Substitutions in a minibinder against Barstar family protein 2

The target is Barstar family protein 2 from Alcaligenaceae.

Target sequence: MVNSIDKQVQKLISQGGEFDGQSDLDAVKASLEGAEIACYRADCSKARNRSAVFRAVVKAVDYPEFFGSSFDGLYDCLNDTVADQRVGVGILLDDLHSADPDLEKDMSRLVDVLNEVADHARDQGKVFVFGIKHGGKHPEAVPGVVHNWSETPS

Starting binder sequence: MNEELKEIFKEKLKYLFEEGKKSKNIFRDLVKLYEFLIEQGVELTEEEEKKLKELLEEAKKYQDSGEIEKLHKVMDAFLRQVWKIVKERL

The predicted pose of the binder on its target:
């Protein structure tokens, strides 16, 4: 019997695609690496627009940032990274501020491009796995307590 | 370690990537980069040399035919391949 996580990870290993950025990321990474899928982390914590996200991702896969000047550049760098691997590539877009006004409008296209990389990898007999851990957060309030806490709730 | 040479390559690649598409002879510019790579003593595997030469042949084809969009994509692929070689060797 395979639990839900193991079944999801086996599908990722065989087909590639998107994993849930809210999942157990250490377990996902360990399983991908166990299948010889090279894993990369793009630190998106300071990226506030699509160009900064492109640069973070391109840098994470060991290309100079100037190659990440467009969606086409992102696509090309990731395809080349997959082509260099025997099995595949996994990438986590970490702490991505997807609700930022200057980025939110590009999120659908970003996901589409990452899925296009996954499709291209599959056509080449390889896998591309990606996940987005959404960021741009506020310290989570303690349940039942308003920030500055003794004051009237508004 | 040839870190200084690696930085020279990075700057040449940046210039070509950002400004090189305005050139009247992109094929010749790529040949010059290839020749610079060889002149600096960077050893290429047979597969690396074959890949670069294939890209140069494609660049010449698209430049001669006026297929500019395809020429620019071949140029970008050539620049990425040069970086792959340089980062591994230097």
């Amino acid at each position: 019997m395979v639990n839900s996580i193991d079944k999801q990870v086996q599908k990722l290993i065989s087909q590639g695609g998107e994993f849930d950025g809210q999942s157990d990321l250490d377990a996902v990474k360990a399983s991908l690496e166990g299948a010889e899928i090279a894993c990369y982390r793009a630190d998106c914590s300071k990226a506030r627009n699509r160009s900064a996200v492109f640069r973070a991702v391109v840098k994470a896969v060991d290309y100079p940032e100037f190659f990440g000047s467009s969606f086409d550049g992102l696509y090309d760098c990731l395809n080349d990274t997959v082509a260099d691997q025997r099995v595949g590539v996994g990438i986590l877009l970490d702490d991505l501020h997807s609700a930022d006004p200057d980025l939110e409008k590009d999120m659908s296209r970003l996901v589409d491009v990452l899925n296009e990389v996954a499709d291209h990898a599959r056509d080449q007999g390889k896998v591309f796995v990606f996940g987005i851990k959404h960021g741009g957060k506020h310290p989570e309030a303690v349940p039942g307590v308003v920030h500055n806490w003794s004051e009237t709730p508004s | 370690m040839n870190e200084e040479l690696k930085e020279i390559f990075k700057e040449k690649l940046k210039y070509l990537f950002e400004e090189g598409k305005k050139s009247k002879n992109i094929f010749r510019d790529l040949v010059k980069l290839y020749e610079f790579l060889i002149e600096q003593g960077v050893e290429l595997t047979e597969e690396e040399e074959k890949k670069l030469k294939e890209l140069l042949e494609e660049a010449k084809k698209y430049q001669d035919s006026g297929e500019i969009e395809k020429l620019h994509k071949v140029m970008d692929a050539f620049l990425r391949q040069v970086w792959k070689i340089v980062k591994e060797r230097l």

All structures and binding effects described here are predicted by computation, and none has been measured in a laboratory.

Candidate 1 makes F17Y/K73R/R80E in the starting binder. Phe17 lies against target Phe66 and Phe67, and Lys73 grazes target Asp76. Arg80 rests on target Tyr63 and Phe67 and forms salt bridges with Asp76 and Asp80. The combination is expected to reduce affinity sharply, and no reliable bound arrangement emerges. A glutamate facing two aspartates is a likely cause, though the other substitutions may contribute.

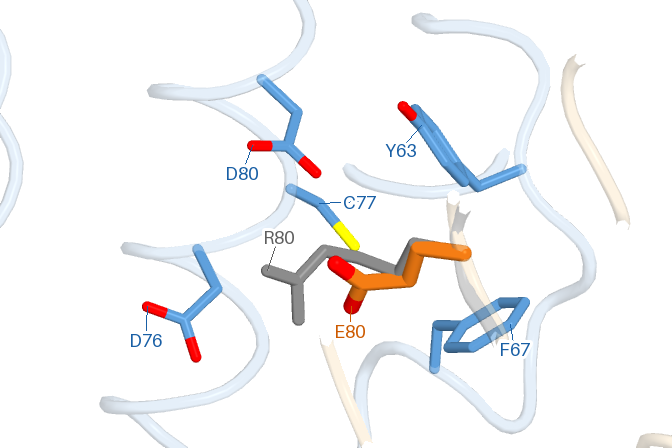
R80E laid onto the starting pose near target Tyr63, Phe67, Asp76 and Asp80, with the old side chain gray, the new one orange and target residues blue. Dashes in these pictures mark polar contacts in a single prediction; the text goes by what most predictions agree on, which may be fewer bonds.

Candidate 2 tries K14L/K84Y. Binder Lys14 touches target Phe66, while Lys84 forms a salt bridge with target Asp84. A large drop in affinity is expected. The binder cannot be placed with confidence, but tyrosine has no positive charge to offer the aspartate, which may matter.

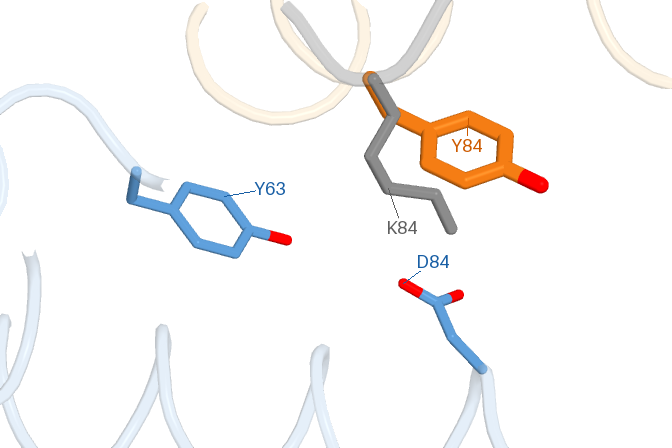
K84Y beside target Tyr63 and Asp84.

Candidate 3, E18R/K84Q, changes a binder glutamate that brushes target Phe66 and the lysine paired with target Asp84. This too is expected to reduce affinity greatly, leaving the bound position uncertain. Glutamine is polar but neutral, so the two results at position 84 hint that its charge is useful.

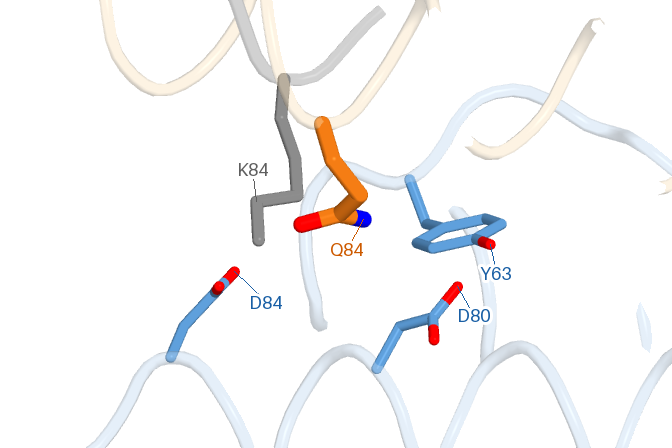
K84Q near target Tyr63, Asp80 and Asp84.

Candidate 4 carries E18V/K73H/L79Q. Binder Glu18 and Lys73 only skim target Phe66 and Asp76, respectively, while Leu79 sits against target Phe67. Expected affinity falls steeply. Val18 has no lasting contact, His73 still skims Asp76, and Gln79 remains on Phe67. A polar amide may suit that ring less well than leucine does. The starting binder remains the working design.

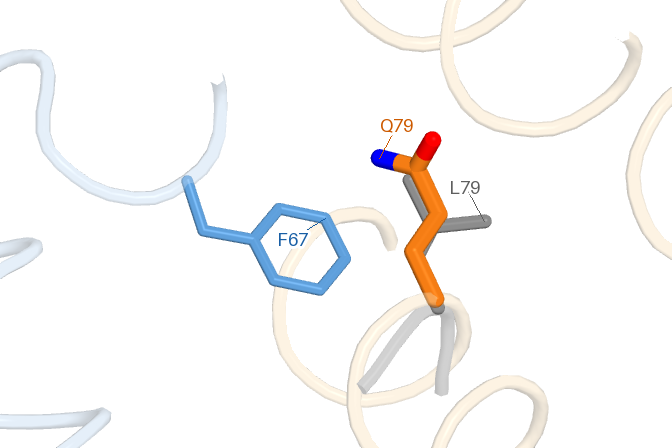
L79Q next to target Phe67.

Candidate 5 introduces F27A/K87R. Binder Phe27, in the second helix, has no regular contact with the target, and Lys87, in the fourth, hydrogen-bonds to the backbone of target Asp62. The pair is expected to enhance affinity. Ala27 stays off the interface, but Arg87 hydrogen-bonds to the backbones of target Val61 and Asp62, lies against Asp62 and Tyr63, and forms a salt bridge with Asp84. Arginine's broad guanidinium group can serve several partners at once, which plausibly explains the gain, although F27A is not tested separately. Both substitutions enter the working design.

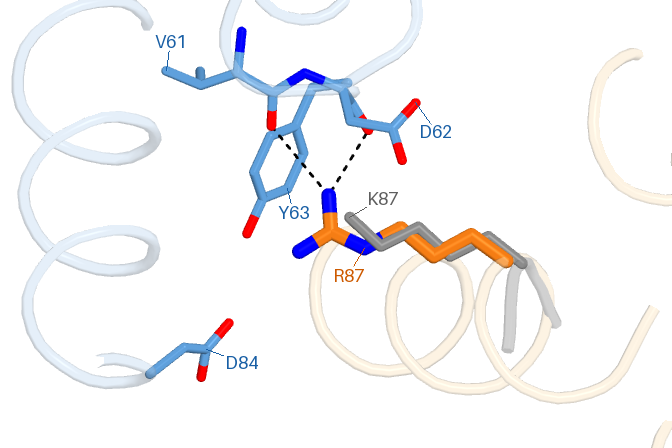
K87R among target Val61, Asp62, Tyr63 and Asp84.

Candidate 6 adds M1S/L13I/N25D. Binder Leu13, in the first helix, touches target Phe66, whereas Met1 and Asn25 are loop residues without steady target contacts. Enhanced affinity is expected. Ile13 reaches both Phe66 and Phe67, so its differently branched shape may fit the aromatic pair better. Ser1 and Asp25 gain no contacts, but an indirect effect cannot be excluded. All three are carried into the working design.

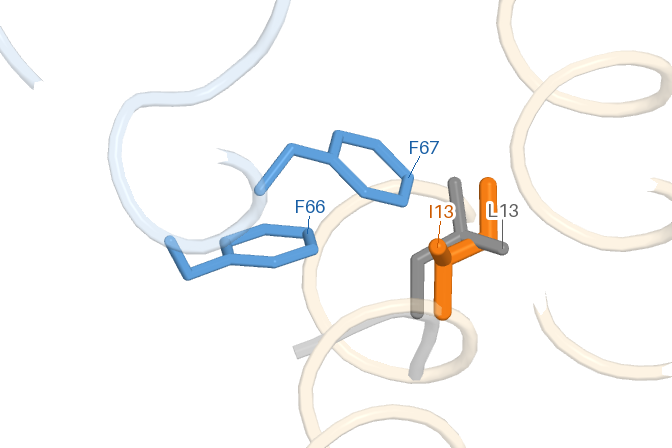
L13I against target Phe66 and Phe67.

Candidate 7 makes R80L/W83M. In the working design, Arg80 touches target Tyr63, Phe67 and Cys77 and pairs with Asp76 and Asp80. Binder Trp83 lies on target Tyr63 and Pro64 and hydrogen-bonds to the backbone of Asp62. The change is expected to reduce affinity severely, and no dependable complex is predicted. Leucine cannot form salt bridges, and methionine lacks tryptophan's ring and its hydrogen-bond donor, so either loss could be responsible.

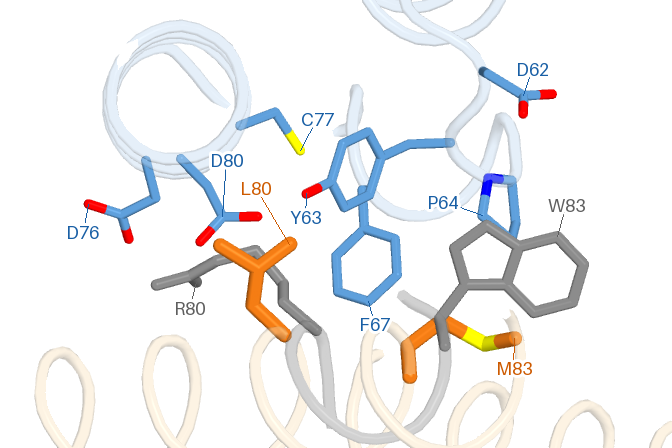
R80L/W83M with target Asp62, Tyr63, Pro64, Phe67, Asp76 and Asp80.

Candidate 8 is L79F/R87E, replacing the binder leucine on target Phe67 and the arginine that links target Val61, Asp62, Tyr63 and Asp84. Affinity is expected to be much lower. Glu87 holds none of those contacts, probably because its negative charge is unwelcome near the aspartates and backbone carbonyls. Phe79 still touches Phe67, but binder Ile13 no longer does, suggesting that the larger ring disturbs the local fit.

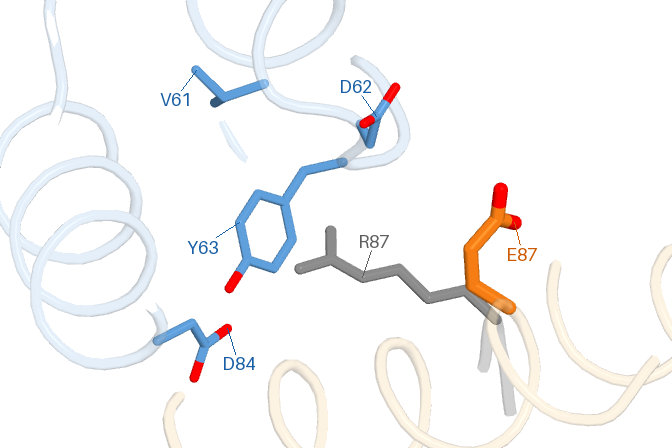
R87E near target Val61, Asp62, Tyr63 and Asp84.

Candidate 9, K10F/K14S, alters two lysines in the binder's first helix, which rest on target Pro64 and Phe66, respectively. A large reduction in affinity is expected. Phe10 touches both Pro64 and Phe66, and Ser14 still touches Phe66, so the contacts do not explain the result. Removing two positive charges near an acidic target surface is one possibility.

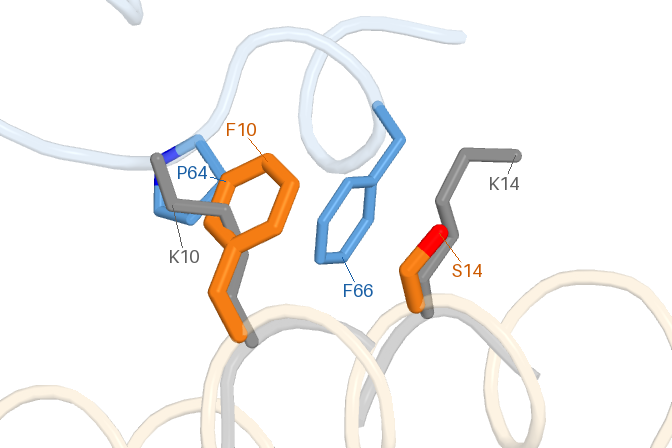
K10F/K14S beside target Pro64 and Phe66.

Candidate 10 combines K14E/E47K/R87K. Binder Lys14 contacts target Phe66, Glu47 in the third helix has no steady partner on the target, and Arg87 ties the target's Val61–Tyr63 stretch to Asp84. These substitutions are expected to reduce affinity. Glu14 stays on Phe66 and Lys47 remains out of contact, while Lys87 merely touches Asp62. The missing hydrogen bonds and salt bridge are a likely cost, perhaps compounded by the charge reversal at position 14.

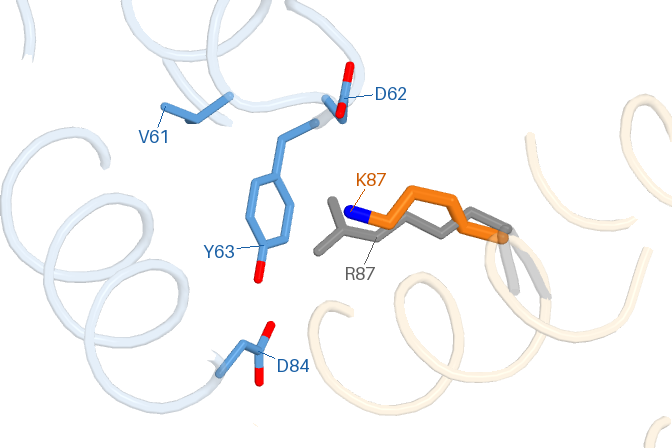
R87K near target Val61, Asp62, Tyr63 and Asp84.

Candidate 11 tries K10R/K14R/L79A, at binder positions touching target Pro64, Phe66 and Phe67, in that order. The expected result is a steep loss of affinity. Each new residue keeps its partner, and binder Trp83 gains contact with Phe67, so no vanished contact accounts for it. Alanine may cover too little of Phe67, or the bulkier arginines may fit poorly despite preserving the charge.

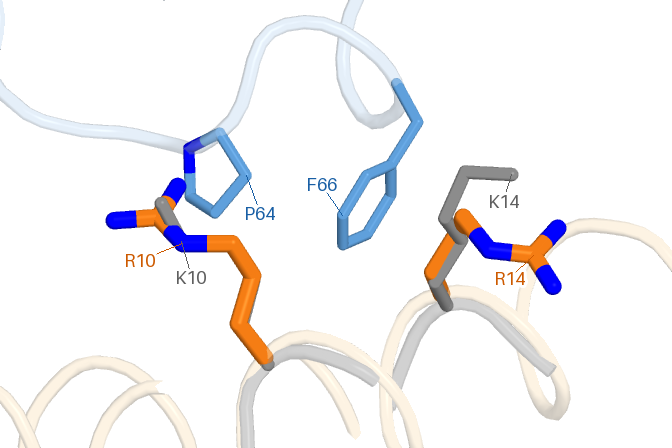
K10R/K14R beside target Pro64 and Phe66.

Candidate 12 makes F17I/K73P/R87Y. Binder Phe17 spans target Phe66 and Phe67, Lys73 now has no consistent target contact, and Arg87 engages target Val61, Asp62, Tyr63 and Asp84. Together they are expected to reduce affinity greatly. Ile17 retains both phenylalanines, but Tyr87 only leans on Asp62. Elsewhere in the binder, Lys10 gains Phe66, Trp83 gains Phe67, and Leu79 loses Phe67. Losing the arginine's polar bonds probably hurts, and proline may distort the fourth helix.

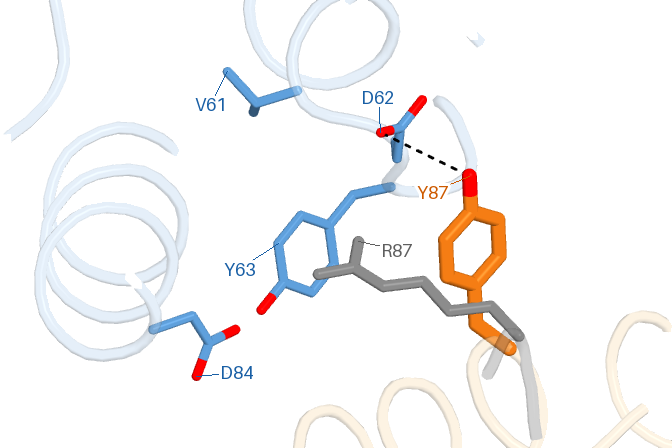
R87Y near target Val61, Asp62, Tyr63 and Asp84.

Candidate 13 introduces K73R/K84L/R87A. Binder Lys73 is off the interface, while Lys84 touches target Tyr63 and pairs with Asp84. Arg87 shares both partners and also bonds to the target backbone. Expected affinity drops far below that of the working design. Arg73 finds no partner, Leu84 keeps only Tyr63, and Ala87 loses contact. Both salt bridges to target Asp84 disappear, a likely reason for the decline.

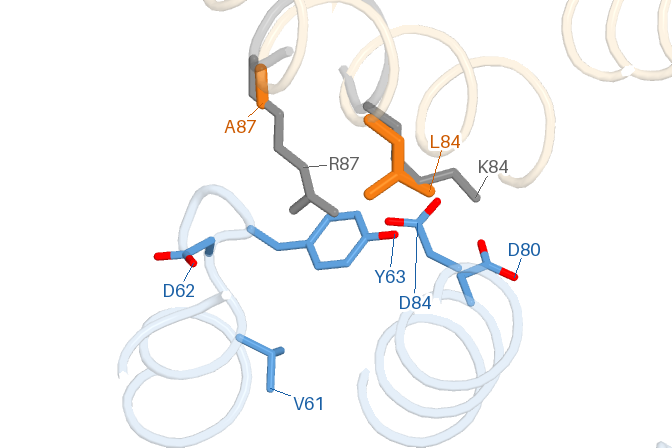
K84L/R87A with target Val61, Asp62, Tyr63, Asp80 and Asp84.

Candidate 14, K84Y/R87A, changes just the two binder residues that share target Tyr63 and Asp84. It is expected to reduce affinity by a wide margin. Tyr84 touches Asp84 without a salt bridge, and Ala87 again makes no stable contact. Changing this pair is thus enough for a large predicted loss, probably because neutral side chains cannot replace its charged bonds.

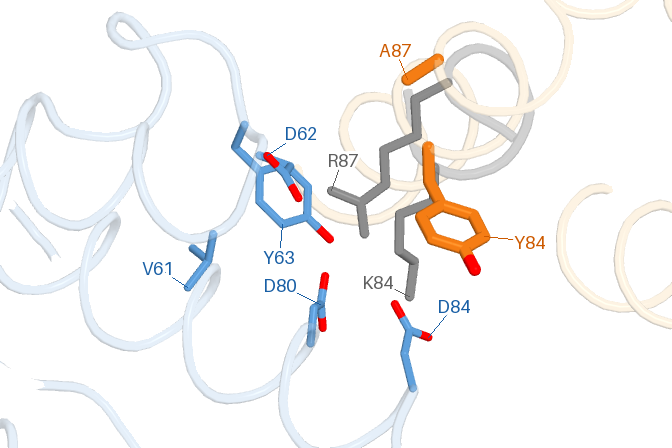
K84Y/R87A with target Val61, Asp62, Tyr63, Asp80 and Asp84.

Candidate 15 tests K14E/R87K, changing the binder lysine on target Phe66 and the arginine between the target's Val61–Tyr63 stretch and Asp84. Reduced affinity is expected, as it was with E47K included. Glu14 keeps Phe66, Lys87 retains only the backbone hydrogen bond to Asp62, and binder Lys84 loses target Tyr63. Positive charge alone seems insufficient to reproduce the arginine's contacts, although K14E may share the cost.

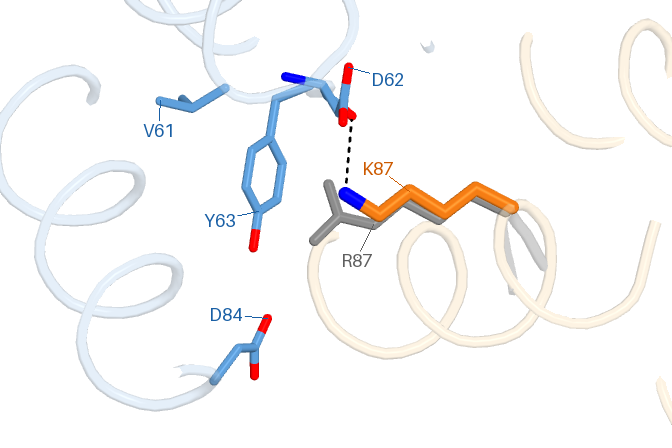
R87K beside target Val61, Asp62, Tyr63 and Asp84.

The best design overall is candidate 6, which carries M1S/L13I/N25D/F27A/K87R. Its interface is predicted with confidence, and it is expected to have much higher affinity than the starting binder.

Final binder sequence: SNEELKEIFKEKIKYLFEEGKKSKDIARDLVKLYEFLIEQGVELTEEEEKKLKELLEEAKKYQDSGEIEKLHKVMDAFLRQVWKIVRERL

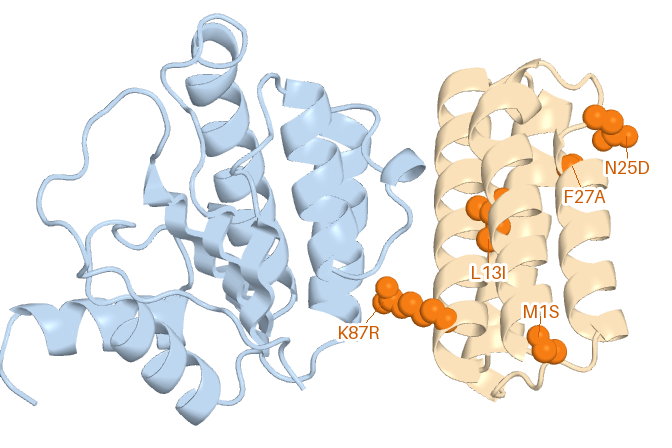
The final complex, with the target pale blue, the binder pale orange and side chains that differ from the start as orange spheres.

The predictions favor a binder that covers the target's aromatic patch and meets the neighboring aspartates with positive charge. In the binder's first helix, that means Ile13 and Phe17 against target Phe66 and Phe67, with the long lysines at 10 and 14 lying on Pro64 and Phe66. In the fourth helix, they favor the medium-sized, nonpolar Leu79 on target Phe67, and Trp83 covering Tyr63 and Pro64 while bonding to the Asp62 backbone. Binder Arg80 pairs with target Asp76 and Asp80, Lys84 pairs with Asp84, and position 87 appears best served by arginine, which reaches both Asp84 and the Val61 and Asp62 backbone.

The predictions argue against neutral or acidic residues at binder positions 80, 84 and 87, against polar, very small or aromatic replacements for Leu79, and against replacing Lys10, Lys14, Phe17 or Trp83. Because substitutions always came in groups, these preferences are inferences, with the most repeated support at positions 84 and 87.